Scientist: The target is an HTH araC/xylS-type domain-containing protein, possibly just one domain of it. The site is a patch of helices and an adjoining loop, and the binder is a helical miniprotein of 94 residues.

Target sequence: MKAYFRFDFNIICKKVLEEILDKKQIKYKVINFGEVEILQTLDKSELEELTEALNEYGISIIENQKTAMVQKIKDTIVEMVFSEKGVNVKASVYLAEKLNHSYGYMSSLFSEVTYTSIENFIILQKIERAKQLIINDKMTLTEIAYKLNYSSVAHLSTQFKNTTGITPSQFQKIIHKRREKAN

Starting binder: SKEDEELVQAIIDFAEGDEKQLKKIKRLYRKLVKRNEKEALELVQSTHDAGAYEAAYHTMKIYLAYLESRGVKTLSPFTRSLYARVTQKYYESQ

The two are predicted to dock like this:
């Protein structure tokens, strides 16, 4: 005996998504078709398991959640680098503790979304902060290097030049000569 | 490189008021942009950030002319943003 079926894909897709979430005991709220608010924080293992289970049925998590996590990583790095106390721990330790995710997970996600590394982003933020501190003219280059957790002025200078094309001393010279002219 | 260091020194001297350095800046910058587009654009950004707005403007114009000569039709978001900021600060400083 042959049987023929007609499908309602909206009902099927909704049912599959909800059953996977229910089976994993994940608290959620349905907002719209294909849009769900997860009402709890998922750790790395839980998120990986959910993603794999959804992928078995051709359901992919849309980048909004990944973009949100990447924004949290960026904001945490900016907070660390621009803090008044300065950078006094490894970024990997700080991020892992602050965001409660492994560094490996955050690094992979960051690279996937931004096409650059967390490490490169930290360097860019440190150099932006270094520029601000030089412009403020309240700290020596040695004090700035210490504040930003560089091993030396030479280390800061190399990374500053690699990022900006000039040394911190050259940057200072341009600023000081411009200020003299303005007077 | 030696030429890169000479270019940066010319920018410093120009910021001190040595107006004769502008020709040297333009000549050396044209060489830089042909050699390394990424480094050339970074130098515009750092020159602008240091407040050397005239040097930043003239080097930015050379960079854009080079891209046009190569048939580049679309500027990156970064390049468009930098051009706008450099142009704004240059005209404000006039």
């Amino acid at each position: 005996m042959k049987a023929y079926f007609r499908f309602d894909f909206n009902i099927i897709c909704k049912k599959v998504l909800e059953e996977i979430l229910d089976k994993k005991q994940i608290k959620y709220k349905v907002i719209n078709f294909g849009e769900v608010e997860i009402l709890q924080t998922l750790d790395k293992s839980e998120l990986e398991e959910l993603t794999e289970a959804l992928n078995e049925y051709g359901i992919s998590i849309i980048e909004n959640q990944k973009t949100a996590m990447v924004q949290k990583i960026k904001d945490t790095i900016v907070e660390m680098v621009f803090s008044e106390k300065g950078v006094n721990v490894k970024a990997s330790v700080y991020l892992a503790e602050k965001l409660n995710h492994s560094y490996g997970y955050m690094s992979s996600l960051f690279s996937e979304v931004t096409y650059t590394s967390i490490e490169n982003f930290i360097i860019l933020q440190k150099i932006e902060r270094a520029k601000q501190l030089i412009i403020n003219d309240k700290m020596t280059l040695t004090e700035i290097a210490y504040k930003l957790n560089y091993s030396s002025v030479a280390h800061l200078s190399t990374q500053f030049k690699n990022t900006t094309g000039i040394t911190p001393s050259q940057f200072q010279k341009i600023i000081h000569k411009r200020r003299e002219k303005a007077n | 490189s030696k030429e890169d260091e000479e270019l940066v020194q010319a920018i410093i001297d120009f910021a001190e008021g040595d107006e004769k350095q502008l020709k040297k800046i333009k000549r050396l910058y044209r060489k830089l942009v042909k050699r390394n587009e990424k480094e050339a654009l970074e130098l515009v950004q750092s020159t602008h950030d240091a407040g050397a707005y005239e040097a930043a403007y003239h080097t930015m114009k050379i960079y854009l002319a080079y891209l046009e000569s190569r048939g580049v039709k679309t500027l990156s978001p970064f390049t468009r943003s930098l051009y706008a900021r450099v142009t704004q600060k240059y005209y404000e400083s006039q």

Colleague: The structures and outcomes are all computed rather than measured, so real binding may differ. Every mutation is in the binder, and each mutant is compared with the baseline, the best design so far.

Scientist: Give me a call on F14→P with A50→D: keep, cut, or indifferent?

Colleague: Cut; predicted binding worsens sharply. Binder A50, in helix 3, rests against target F171 and I174, while F14, in helix 1, grazes target K181. The mutant has no reliable placement. A charge on that hydrophobic patch or a helix-breaking proline could be responsible.

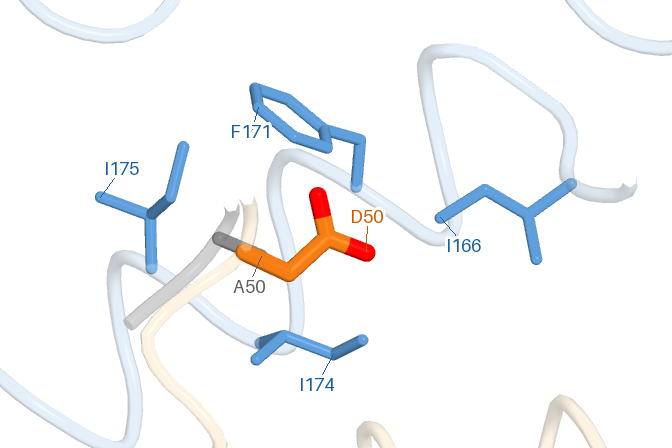
A50→D overlaid on the earlier pose, with the old side chain gray, the new one orange, and target I166, F171, I174 and I175 blue. Each close-up shows one of several predicted models, with close polar atoms joined by dashes; only those that persist from model to model count as bonds in the text.

Scientist: Describe the binding consequence of A50→F.

Colleague: A steep predicted decline. Phenylalanine is hydrophobic like target F171 and I174, yet the docking becomes uncertain. Probably the ring cannot fit where alanine's methyl group does.

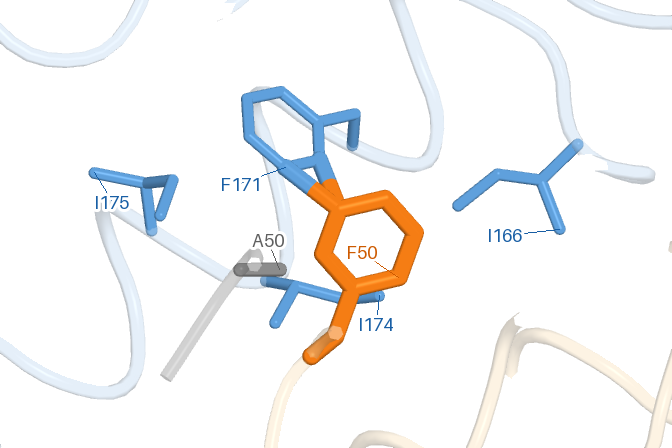
A50→F with target I166, F171, I174 and I175.

Scientist: Does E39→T make a better or a worse binder?

Colleague: A better one, as modelled, and it becomes the baseline. Binder E39, in helix 3, has no steady target partner, while threonine brushes G165 in the target's loop. So faint a contact hardly explains the gain.

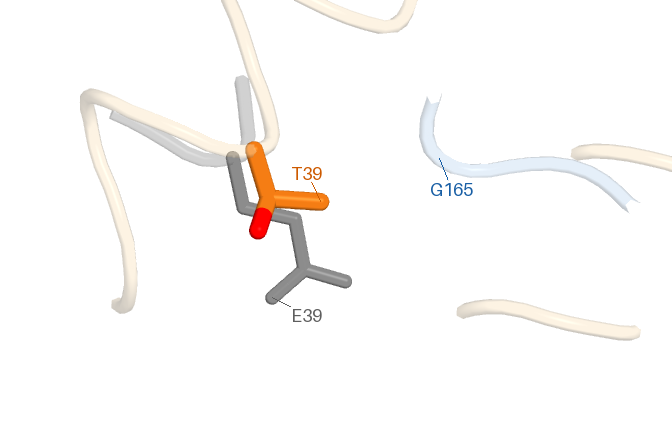
E39→T with target G165.

Scientist: Keep or cut V8→Q with S46→F?

Colleague: Cut; expected binding is far weaker, with no dependable pose. Binder V8 lies against target I166 and Q170, and binder S46 hydrogen-bonds to the backbone of target T164. Glutamine makes the first position polar, and phenylalanine replaces the second's hydroxyl with bulk. Either could hurt.

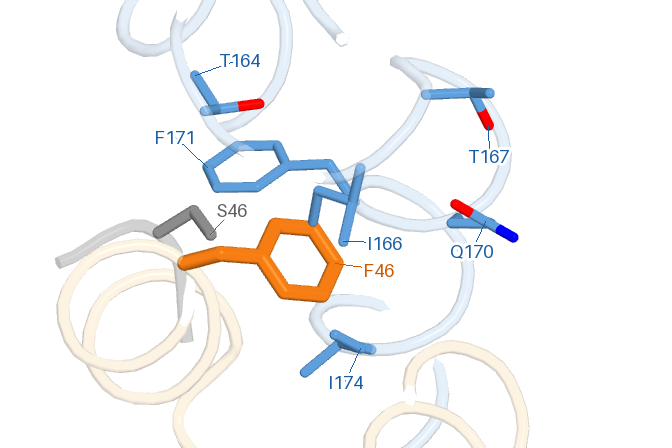
S46→F overlaid on the earlier pose, near target T164, I166, Q170 and F171.

Scientist: Sum up the effect of D49→S.

Colleague: A large computed decline. Binder D49, in helix 3, forms a salt bridge with target K131 and touches F171, though it also sits near the target's like-charged E128. With serine the binding mode is unresolved, suggesting that the bridge outweighs any repulsion.

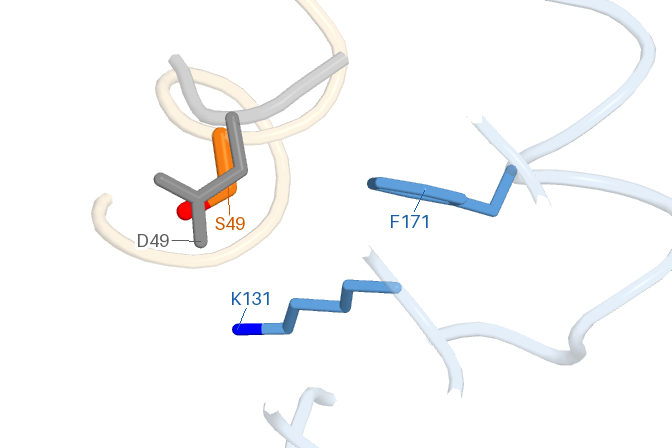
D49→S with target K131 and F171.

Scientist: Is the binder better or worse with A50→L?

Colleague: Much worse, by prediction, and no longer convincingly placed. Leucine suits helices and hydrophobic surfaces, so size is the likely trouble against target F171 and I174.

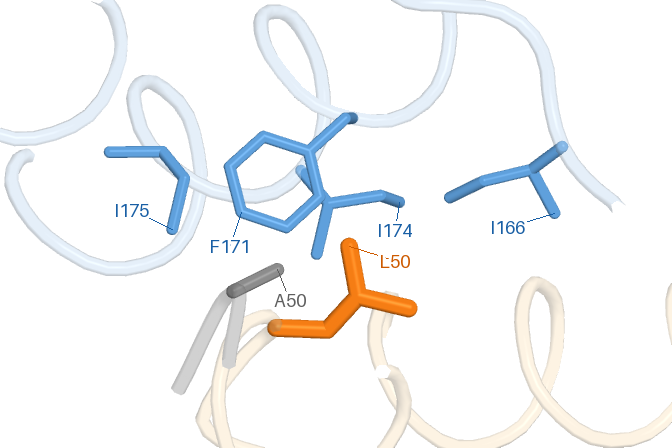
A50→L with target I166, F171, I174 and I175.

Scientist: What is your call on V8→E?

Colleague: Cut; modelled binding falls heavily, and no clear pose remains. Valine gives helix 1 a nonpolar contact with target I166 and Q170. Glutamate would presumably have to shed water there, which is costly for a charged group.

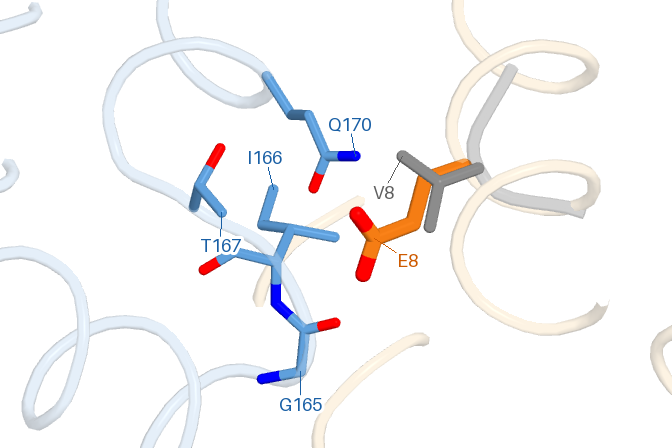
V8→E overlaid on the earlier pose, near target G165, I166, T167 and Q170.

Scientist: Briefly, what follows from F14→D with A50→L?

Colleague: A large predicted decline, with the docking in doubt. Leucine at binder position 50 already does that alone, so this says little about replacing F14 and its light contact with target K181.

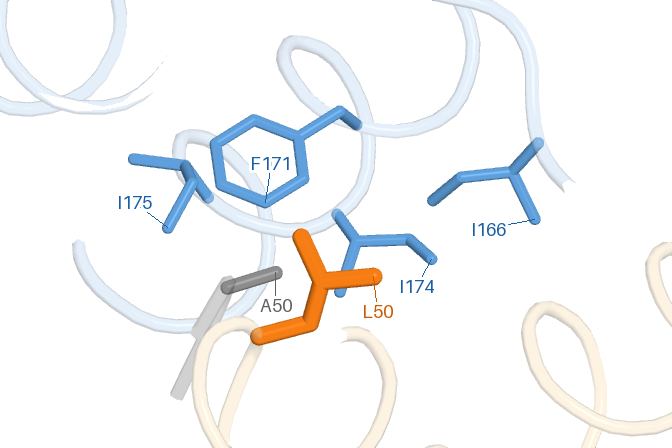
A50→L in the double mutant, with target I166, F171, I174 and I175.

Scientist: Does E5→V with L43→A give a better or a worse binder?

Colleague: A far worse one is expected. In the baseline, binder E5 makes a salt bridge with target K161 and a hydrogen bond to Q170, and binder L43 skims target T164 and I166. The mutant's position is uncertain. Valine can make neither polar bond, but shortening L43 may contribute too.

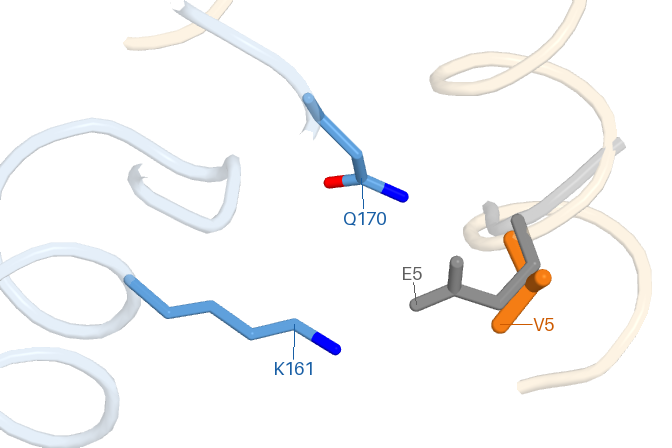
E5→V overlaid on the earlier pose, near target K161 and Q170.

Scientist: Keep, cut, or indifferent on E16→V?

Colleague: Cut; computed binding worsens greatly. Valine still leans on target K177 but loses glutamate's salt bridge to it. Elsewhere on helix 1, binder E5 loses its bonds to target K161 and Q170, and binder I12 leaves Q170. Perhaps valine, branched close to the backbone, shifts how the helix sits.

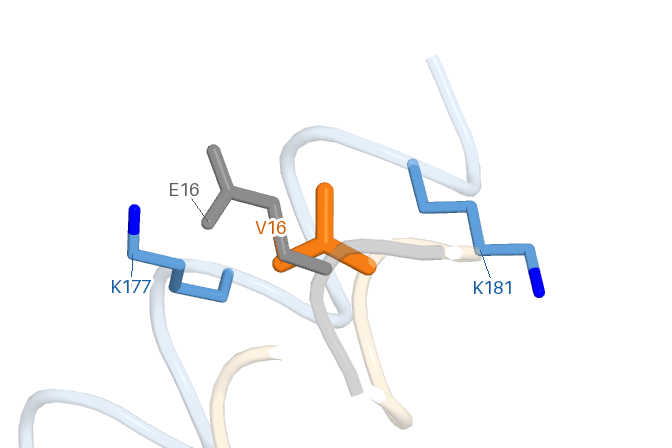
E16→V with target K177 and K181.

Scientist: Describe the consequence of D49→Y.

Colleague: A severe predicted decline, without a trustworthy pose. Tyrosine might seem a good partner for target F171, but like serine it lacks the charge to pair with target K131. A small and a large replacement both faring badly points to charge.

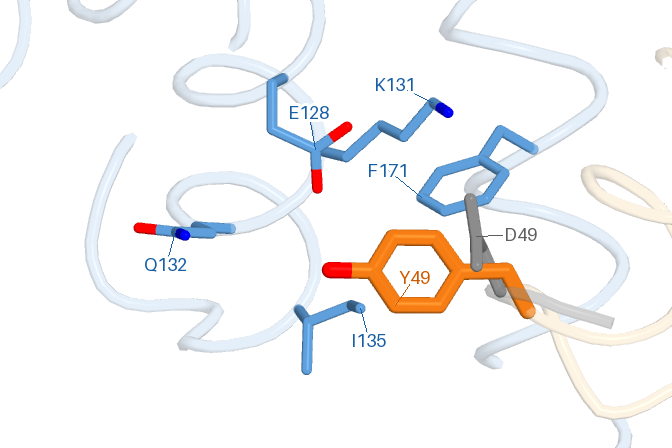
D49→Y with target E128, K131, Q132, I135 and F171.

Scientist: Better or worse with I11→K?

Colleague: Far worse, as modelled. Binder I11, in helix 1, meets target I174, one hydrophobic side chain against another. Lysine leaves the docking unsettled, plausibly because it brings a charge into that contact.

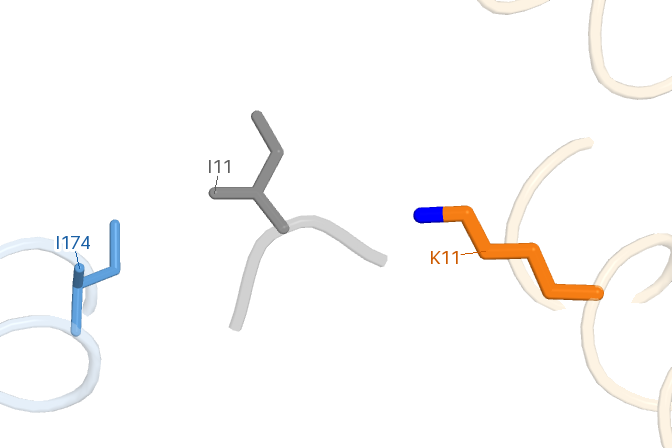
I11→K overlaid on the earlier pose, near target I174.

Scientist: Give me a call on E16→A with D49→S.

Colleague: Cut; predicted binding drops steeply, and no reliable arrangement emerges. The acids that pair with target K177 and K131 are both gone. D49→S is very damaging alone, so alanine's share is unknown.

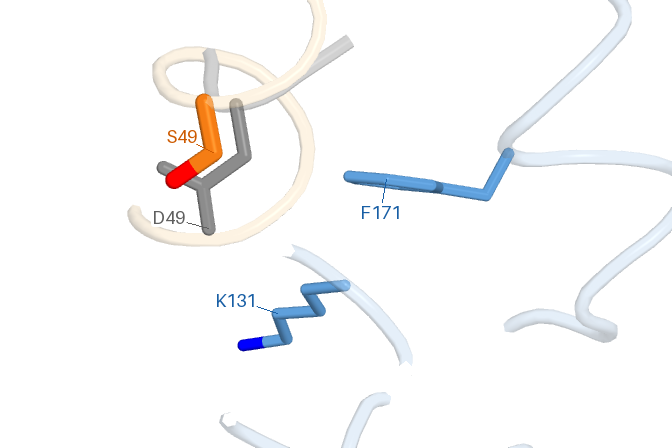
D49→S in the double mutant, with target K131 and F171.

Scientist: In a phrase, what does E5→I do?

Colleague: A major decline in expected binding. Isoleucine cannot reproduce glutamate's bonds to target K161 and Q170, and the placement becomes doubtful. With no second mutation involved, this suggests that those polar contacts help anchor helix 1.

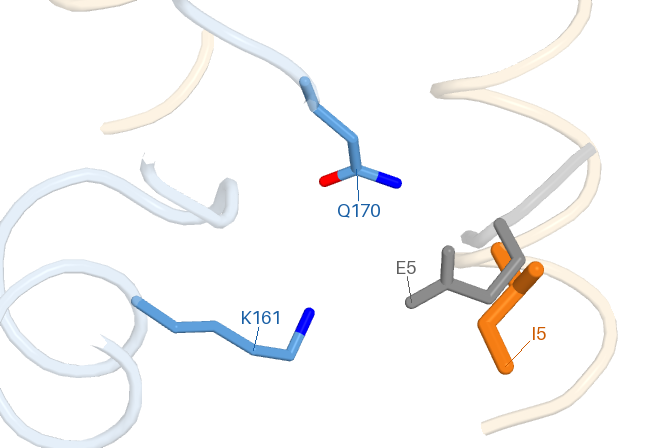
E5→I with target K161 and Q170.

Scientist: Does E42→Q turn this into a better or a worse binder?

Colleague: A far better one, by prediction, and it joins T39 in the baseline. Binder E42, in helix 3, lies against target T163 and T164. Glutamine keeps those contacts and adds hydrogen bonds to the backbone of target N162 and T163. Its amide can donate to backbone carbonyls, which a carboxylate cannot, and that likely explains the gain.

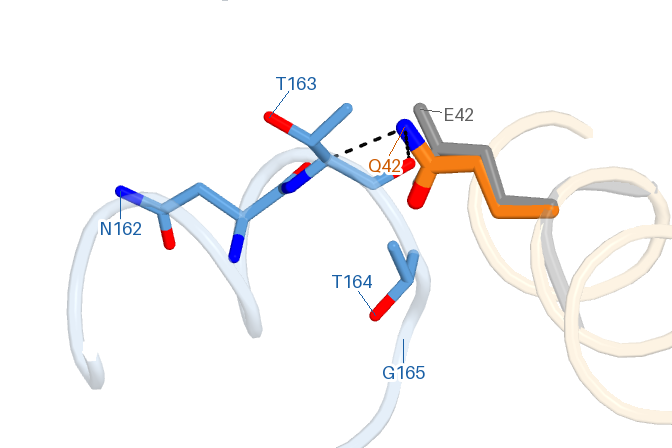
E42→Q with target N162, T163, T164 and G165.

Scientist: Keep or cut E16→G with Y83→K?

Colleague: Keep; modelled binding improves, and both enter the baseline. Binder E16 pairs with target K177 but also sits near the target's negative E180. Glycine gives up both the attraction and the repulsion, only grazing target K177 and K181. Binder position 83, in helix 5, has no steady target contact before or after. The contacts don't settle which mutation helps, but that salt bridge appears dispensable here.

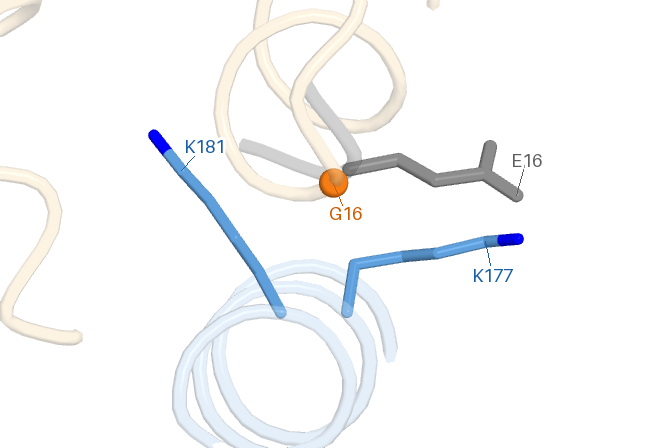
E16→G with target K177 and K181.

Scientist: Sum up A50→L on this baseline.

Colleague: A large predicted decline. Leucine keeps alanine's contacts with target F171 and I174 and its backbone hydrogen bond to R178, and also reaches target I175. But binder E5 loses target K161 and Q170, and binder I11 loses target I174. The extra bulk seems to lever helix 1 away.

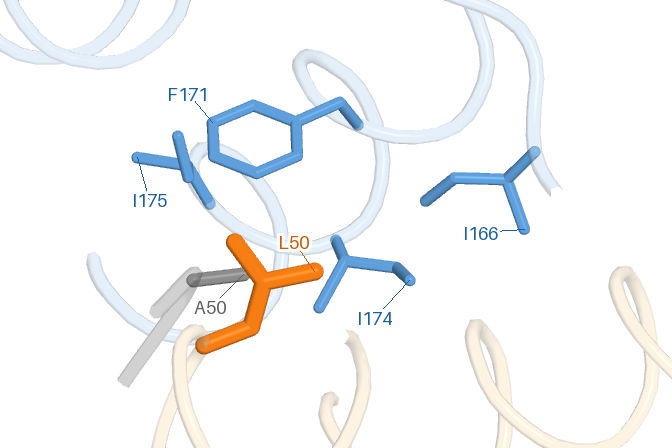
A50→L with target I166, F171, I174 and I175.

Scientist: Which design is best overall?

Colleague: The one carrying E16→G, E39→T, E42→Q and Y83→K. It is predicted to bind far better than the start, with a confidently modelled interface.

Final binder: SKEDEELVQAIIDFAGGDEKQLKKIKRLYRKLVKRNEKTALQLVQSTHDAGAYEAAYHTMKIYLAYLESRGVKTLSPFTRSLKARVTQKYYESQ

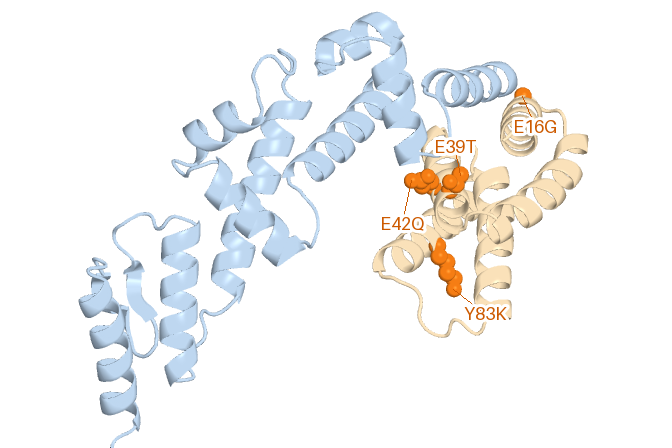
The whole final complex, with the target pale blue, the binder pale orange, and side chains that differ from the start as orange spheres.

Scientist: So what does this target want from a binder?

Colleague: The predictions favor a closely fitted hydrophobic centre built from helices 1 and 3: binder V8 against target I166, I11 against target I174, and a small A50 against target F171 and I174. Around it they favor acids at binder positions 5 and 49, paired with target K161 and K131, and hydrogen-bond donors, Q42 and S46, facing the target backbone from N162 to T164. Binder I12 and E19 also meet target K173 and K181, though no mutant tests them.

They disfavor bulk at binder position 50, glutamate at 8, lysine at 11, valine at 16, and losing the acid at 5 or 49. Even on a hydrophobic patch, avoid a larger side chain that gains one contact at the expense of the neighbouring helix.